The surface that the binder came to cover on acyl-CoA thioester hydrolase, from a Planctomycetota bacterium, was made of β-strands and the loops beside them. It mixed hydrophobic side chains with polar and positively charged ones.

Target sequence: MPAVFELRRTVQPHEIDDQGHVGNVEYLRWLQDAAVEHSAAQGWPKERYLEFGAVFVVRSHQIEYLQPAFAGDEVKVVTWVNSFHKFTTVRKYQVIRERDSLLLAKAATNWAFISWPNRLPKRFPPELVAAFVQVSEDQEPSSSPGNRVRSA

Starting minibinder, 89 residues: MRVRVEFEGEDGYAGGLDLIVRLVDNDSGEVLREERIYASEDYPILRELVDRLNEMAIETVYSVDDEEEADRLFESILDDVYDFLEIPR

Predicted structure:
């Protein structure tokens, strides 16, 4: 089961801002989509979190916008879980343009796991932690245009 | 009525931490209910919990119809707190 999840998409015209490139908010939407799909692929869709009695909320985002993206670009959102703590987790991302392997953005999200609907910190069940392979900083995919080939 | 739940940490008798959970009337400031919980083994995590509740806007003001509903809310919150601490009520 691969530690790294990839979500591929084509940049749509409605994602382009008045300056002719992808708006910064659209990157955040792509990151959220990739995180949700990764979790679902690992057996934790939204419904399972709610059945457990908890949800994730964002504590913070960090995103670096390195290069612009344009309508019609094929992009790959690469994401992985960096770490779990008692009730928080860090997810990291790279947004890469497929045709030239250009790194467009990199990001990290700090999530809190909270009970629902009371919204108090909630410890991760062991089966949730076990569903993800944690990738420490020294094991991260290359952020350069060069490609590190992984069997997946 | 409008109520809130407050959390306070105090150093416990046996070297642990007492977590105090209060149900408070949001308009008057009157403490309606209070529960003291001993968490002797997770002292650093309990202090972090209190700090993080203040930072994450997890405390909310709840609109409830009456004191009976406020009590049920408080009991539900206590269940979540005891569960987080991994100690039996």

The target's strands supplied Arg59, Ala112, Ile114 and Ser115, while its loops supplied Lys86, Phe87 and the stretch from Asn118 to Arg123. A script chose one replacement per step, and each variant was compared with the incumbent, the best design so far. All structures and all shifts in binding came from computation, with nothing measured in the laboratory.

Step 1 changed binder phenylalanine 84 to glutamate, putting a negative charge in place of an aromatic ring in the second helix. The starting design could not be placed reliably on the target, so neither Phe84 nor any of its other residues had known partners. Predicted affinity stayed about the same, and the replacement was not kept. The variant's placement was also uncertain.

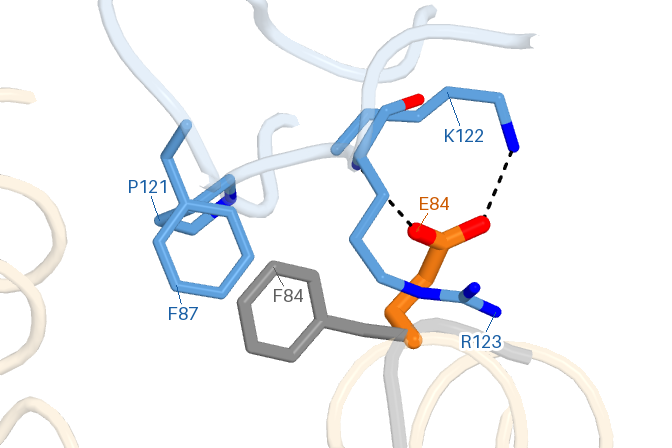
Binder phenylalanine 84 to glutamate, with the old side chain in gray, the new one in orange, and target Phe87, Pro121, Lys122 and Arg123 in blue. The close-ups each come from a single predicted structure, whose polar contacts are dashed; the text follows the consensus of the predictions, so the two can differ.

In step 2, the replacement was isoleucine 58 to glutamate, exchanging a branched hydrophobic side chain for an acid in the binder's first helix. The variant ranked about level with the start, which remained the incumbent. Again, no dependable binding arrangement emerged.

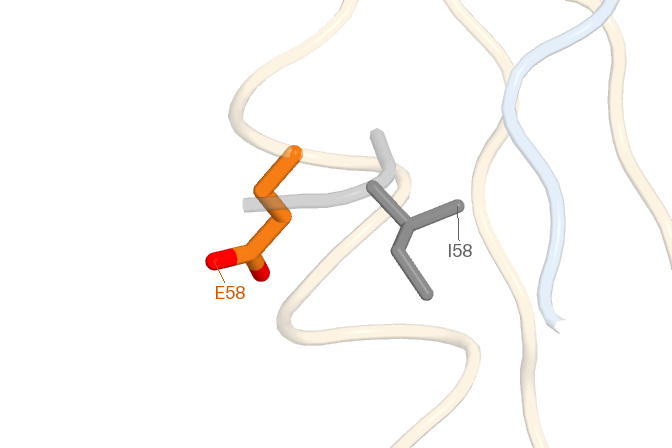
Binder isoleucine 58 to glutamate, with no target residue near enough to be drawn.

Step 3 took aspartate 83 to histidine in the binder's second helix, trading a negative charge for a mostly neutral ring. This was expected to reduce affinity and was discarded. The charge may have mattered, but there were no trustworthy contacts against which to check that idea.

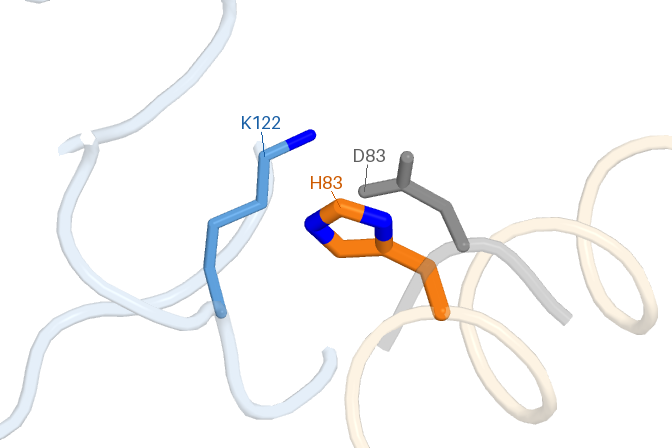
Binder aspartate 83 to histidine, shown with target Lys122.

On the same helix, step 4 changed aspartate 80 to tryptophan, replacing a small acid with the largest aromatic side chain. Predicted affinity decreased, so Asp80 stayed. The added hydrophobic surface did not give the binder a defined place on the target.

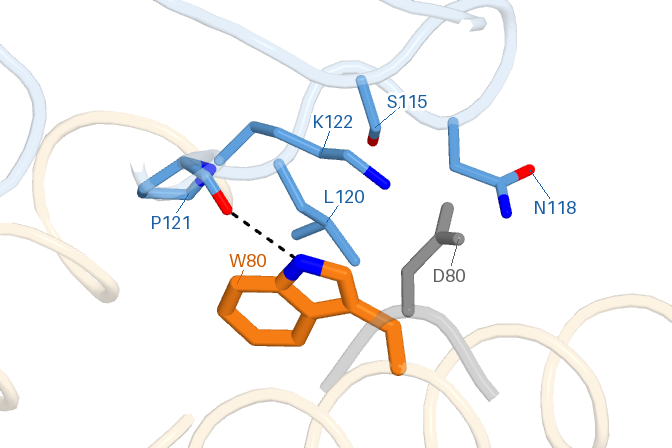
Binder aspartate 80 to tryptophan, shown with target Ser115, Asn118, Leu120, Pro121 and Lys122.

Step 5 reversed a charge in the binder's first helix, changing glutamate 55 to lysine. The variant ranked worse and was dropped. Extra positive charge may have been unwelcome near a surface bearing lysines and arginines, although the complex remained too uncertain to show a particular repulsion.

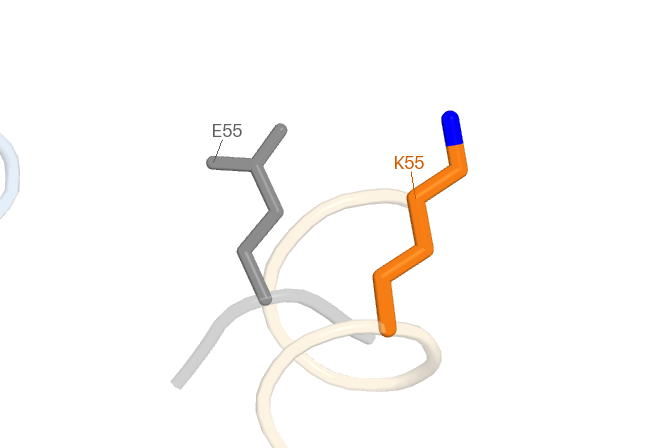
Binder glutamate 55 to lysine, with no target residue within drawing range.

Step 6 changed binder phenylalanine 84 to tryptophan, keeping the position aromatic while enlarging it. Expected affinity fell, and the starting design remained the incumbent. Since glutamate had been tolerated here, bulk was a possible cause, but this variant offered no reliable contacts either.

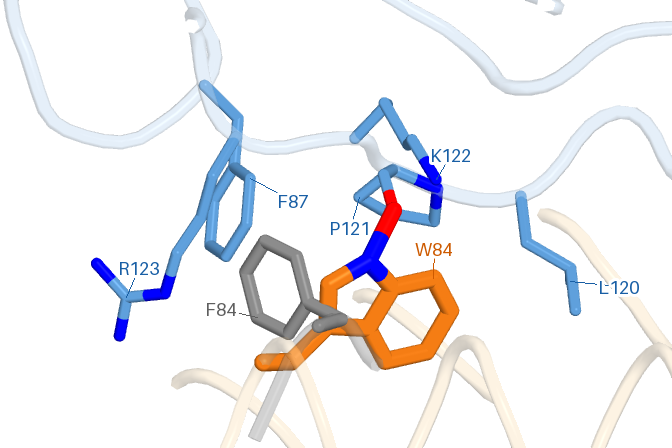
Binder phenylalanine 84 to tryptophan, shown with target Phe87, Leu120, Pro121, Lys122 and Arg123.

Step 7 changed arginine 52 to phenylalanine in the binder's first helix, where the long, positive side chain had no assignable partners. Predicted affinity increased greatly, and the variant became the incumbent. The binder now took a well-defined position, with Phe52 lying against target Arg59, Phe87, Ala112, Ile114 and Pro121. The ring probably provided an anchor in this largely hydrophobic patch. An arginine there would have been costly to bury and might also have been repelled by target Arg59.

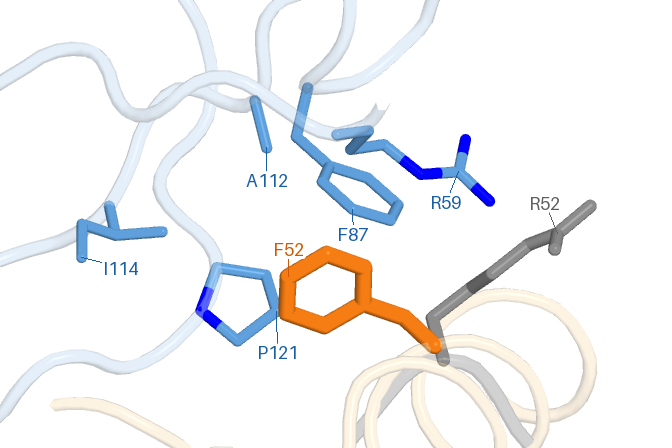
Binder arginine 52 to phenylalanine, shown with target Arg59, Phe87, Ala112, Ile114 and Pro121.

One helical turn along, step 8 changed binder methionine 56 to phenylalanine. In the new incumbent, Met56 rested against target Arg59. The variant ranked far worse and was rejected. It could no longer be placed with confidence, suggesting that a rigid ring did not fit where the flexible methionine had. An aromatic side chain that suited one position was thus no guide to its neighbor.

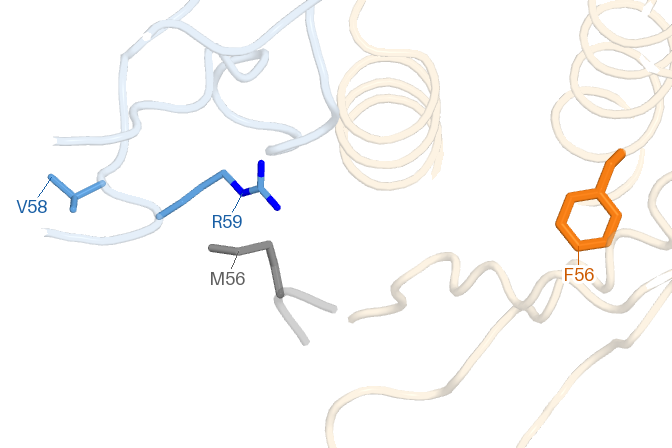
Binder methionine 56 to phenylalanine, shown with target Val58 and Arg59.

Step 9 changed threonine 60 to isoleucine in a binder loop, where Thr60 made no consistent contact with the target. The replacement was expected to reduce affinity sharply, so threonine was retained. The defined binding arrangement disappeared, which direct contacts did not explain. Perhaps the threonine hydroxyl had helped to shape the loop.

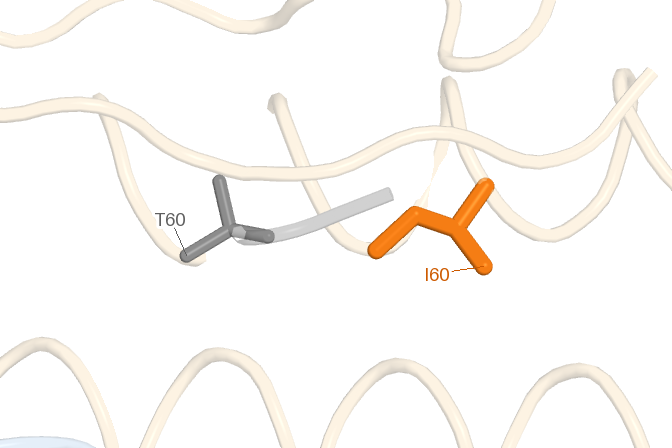
Binder threonine 60 to isoleucine, with no target residue close enough to appear.

Step 10 revisited isoleucine 58 to glutamate, now in the binder carrying Phe52, where Ile58 leaned on target Arg119. Predicted affinity hardly moved, and the incumbent stood. Glu58 found no steady partner, and binder Met56 lost its contact with target Arg59. Neither of the lost contacts therefore seemed essential.

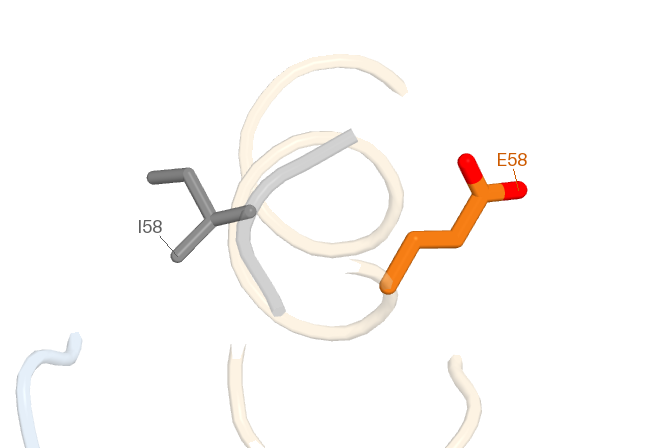
Isoleucine 58 to glutamate in the Phe52 binder, with no target residue near enough to be shown.

In step 11, the replacement was leucine 46 to glutamate, at a binder loop position with no lasting target contact. Predicted affinity decreased steeply, and the variant was set aside. Its placement became uncertain, for reasons the interface contacts did not reveal. One possibility was that the leucine supported the binder's own fold in a way that a charged side chain could not.

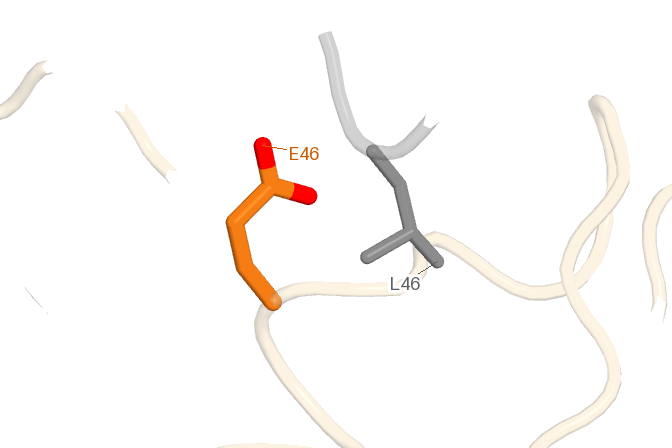
Binder leucine 46 to glutamate, with no target residue within drawing distance.

Step 12 changed leucine 49 to aspartate in the binder's first helix, where Leu49 sat against target Pro121. This was expected to enhance affinity greatly, and the variant, carrying both Asp49 and Phe52, became the incumbent.

The binder shifted on the target. Asp49 and its neighbor Glu48 each formed a salt bridge with target Lys86, while binder Met56 gained contact with target Phe87 and Ile114. In exchange, binder Ile45 left target Lys86, and Phe52 gave up target Ala112 and Pro121. The gain plausibly came from pairing acids with the lysine together with the rearranged hydrophobic packing, although the two contributions could not be separated.

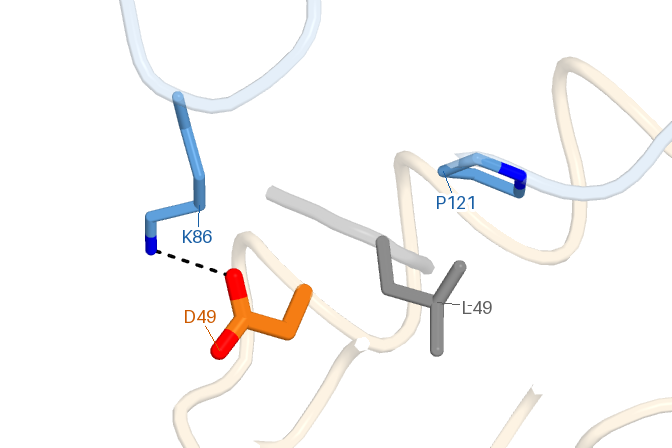
Binder leucine 49 to aspartate, shown with target Lys86 and Pro121.

Step 13 took alanine 57 to arginine in the same binder helix, where the alanine only grazed target Leu120. The variant ranked worse and was not adopted. Arg57 made no stable target contact, and binder Met56 lost its hold on target Ile114. The long, charged side chain may have disturbed nearby packing while adding nothing of its own.

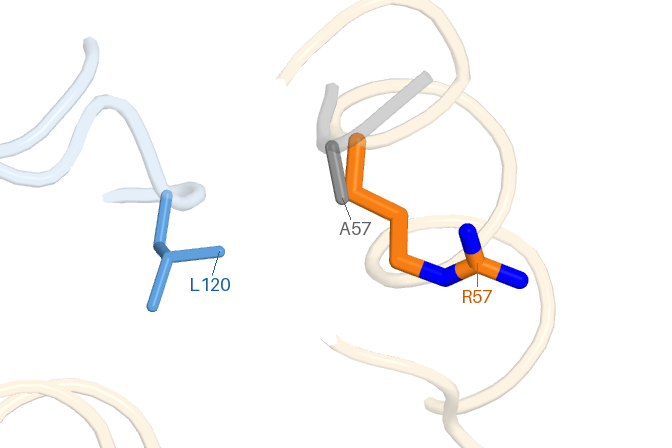
Binder alanine 57 to arginine, shown with target Leu120.

Step 14 changed binder alanine 57 to glycine, removing the methyl group from the residue that brushed target Leu120. Predicted affinity decreased, so Ala57 stayed. Gly57 had no persistent contact with the target, and glycine generally makes helices less stable. Taken with the arginine result, this suggested that the position called for a small, helix-favoring side chain.

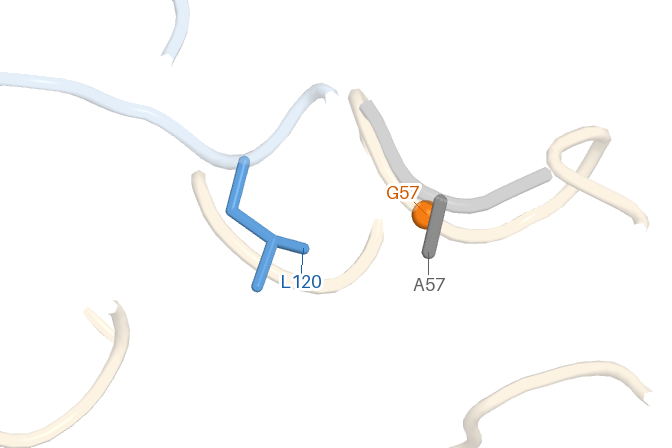
Binder alanine 57 to glycine, shown with target Leu120.

Step 15 changed aspartate 83 to glutamate in the binder's second helix, lengthening an acid that formed a salt bridge with target Lys122. Expected affinity was essentially unchanged, and the incumbent was retained. Glu83 made the same bridge. Charge appeared to matter more than length here, in keeping with the poorer ranking of histidine, though that had been tried in the starting design.

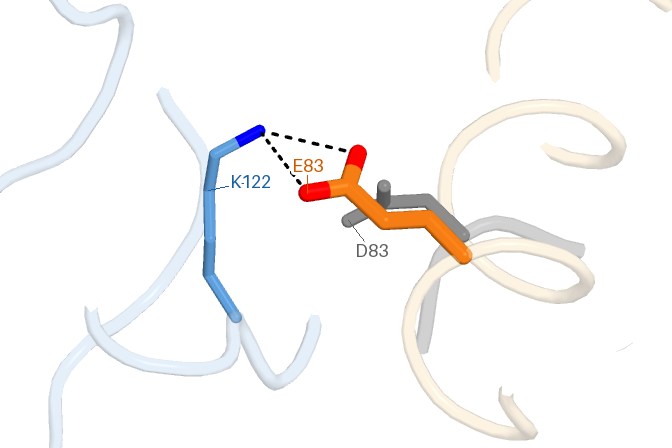
Binder aspartate 83 to glutamate, shown with target Lys122.

The best design overall was the one from step 12, combining arginine 52 to phenylalanine with leucine 49 to aspartate. It ranked far better than the start, and its interface was predicted with confidence.

Final sequence: MRVRVEFEGEDGYAGGLDLIVRLVDNDSGEVLREERIYASEDYPILREDVDFLNEMAIETVYSVDDEEEADRLFESILDDVYDFLEIPR

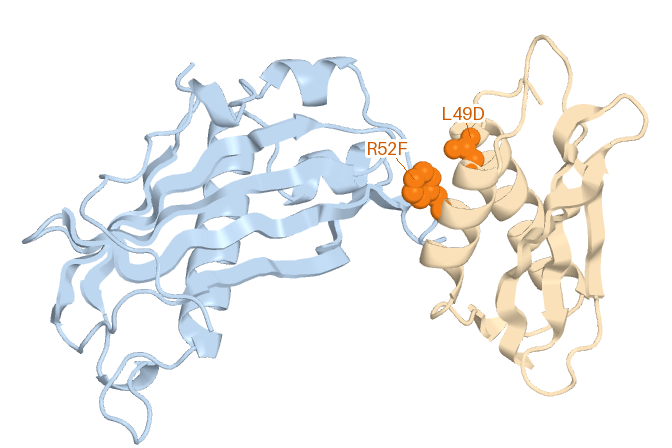
The whole final complex, with the target in pale blue, the binder in pale orange, and the changed side chains, Asp49 and Phe52, as orange spheres.

Against this target, the predictions favored a hydrophobic center bordered by acids. In the center, the binder's aromatic Phe52 met target Phe87, its flexible Met56 met Phe87, Ile114 and Pro121, and its Leu53 met Pro121. Binder Phe7 and Ile77 covered target Leu120, while binder Phe84 lay against target Lys86, Phe87 and Pro121 and made a backbone hydrogen bond to Arg123.

Around that center, binder Glu48 and Asp49 paired with target Lys86, and binder Glu55, Asp83 and Glu86 paired with target Arg59, Lys122 and Arg123, respectively. Polar side chains completed the fit: binder Tyr62, Ser76 and Asp80 formed hydrogen bonds with target Asn118, and Asp80 also reached target Ser115. Many of these roles rested on the modelled structure alone. The clearest support was for phenylalanine at binder position 52 and aspartate at 49, with either acid acceptable at 83.

The predictions disfavored a rigid ring at binder position 56, and either arginine or glycine in place of the small Ala57. In the starting design, they also went against lysine at 55, histidine at 83 and tryptophan at 80 or 84. They strongly favored keeping the binder's loop residues Leu46 and Thr60 over glutamate and isoleucine, respectively. Neither touched the target steadily when it was replaced, although Thr60 met target Arg119 in the final design, so a lack of contacts did not make a residue safe to change.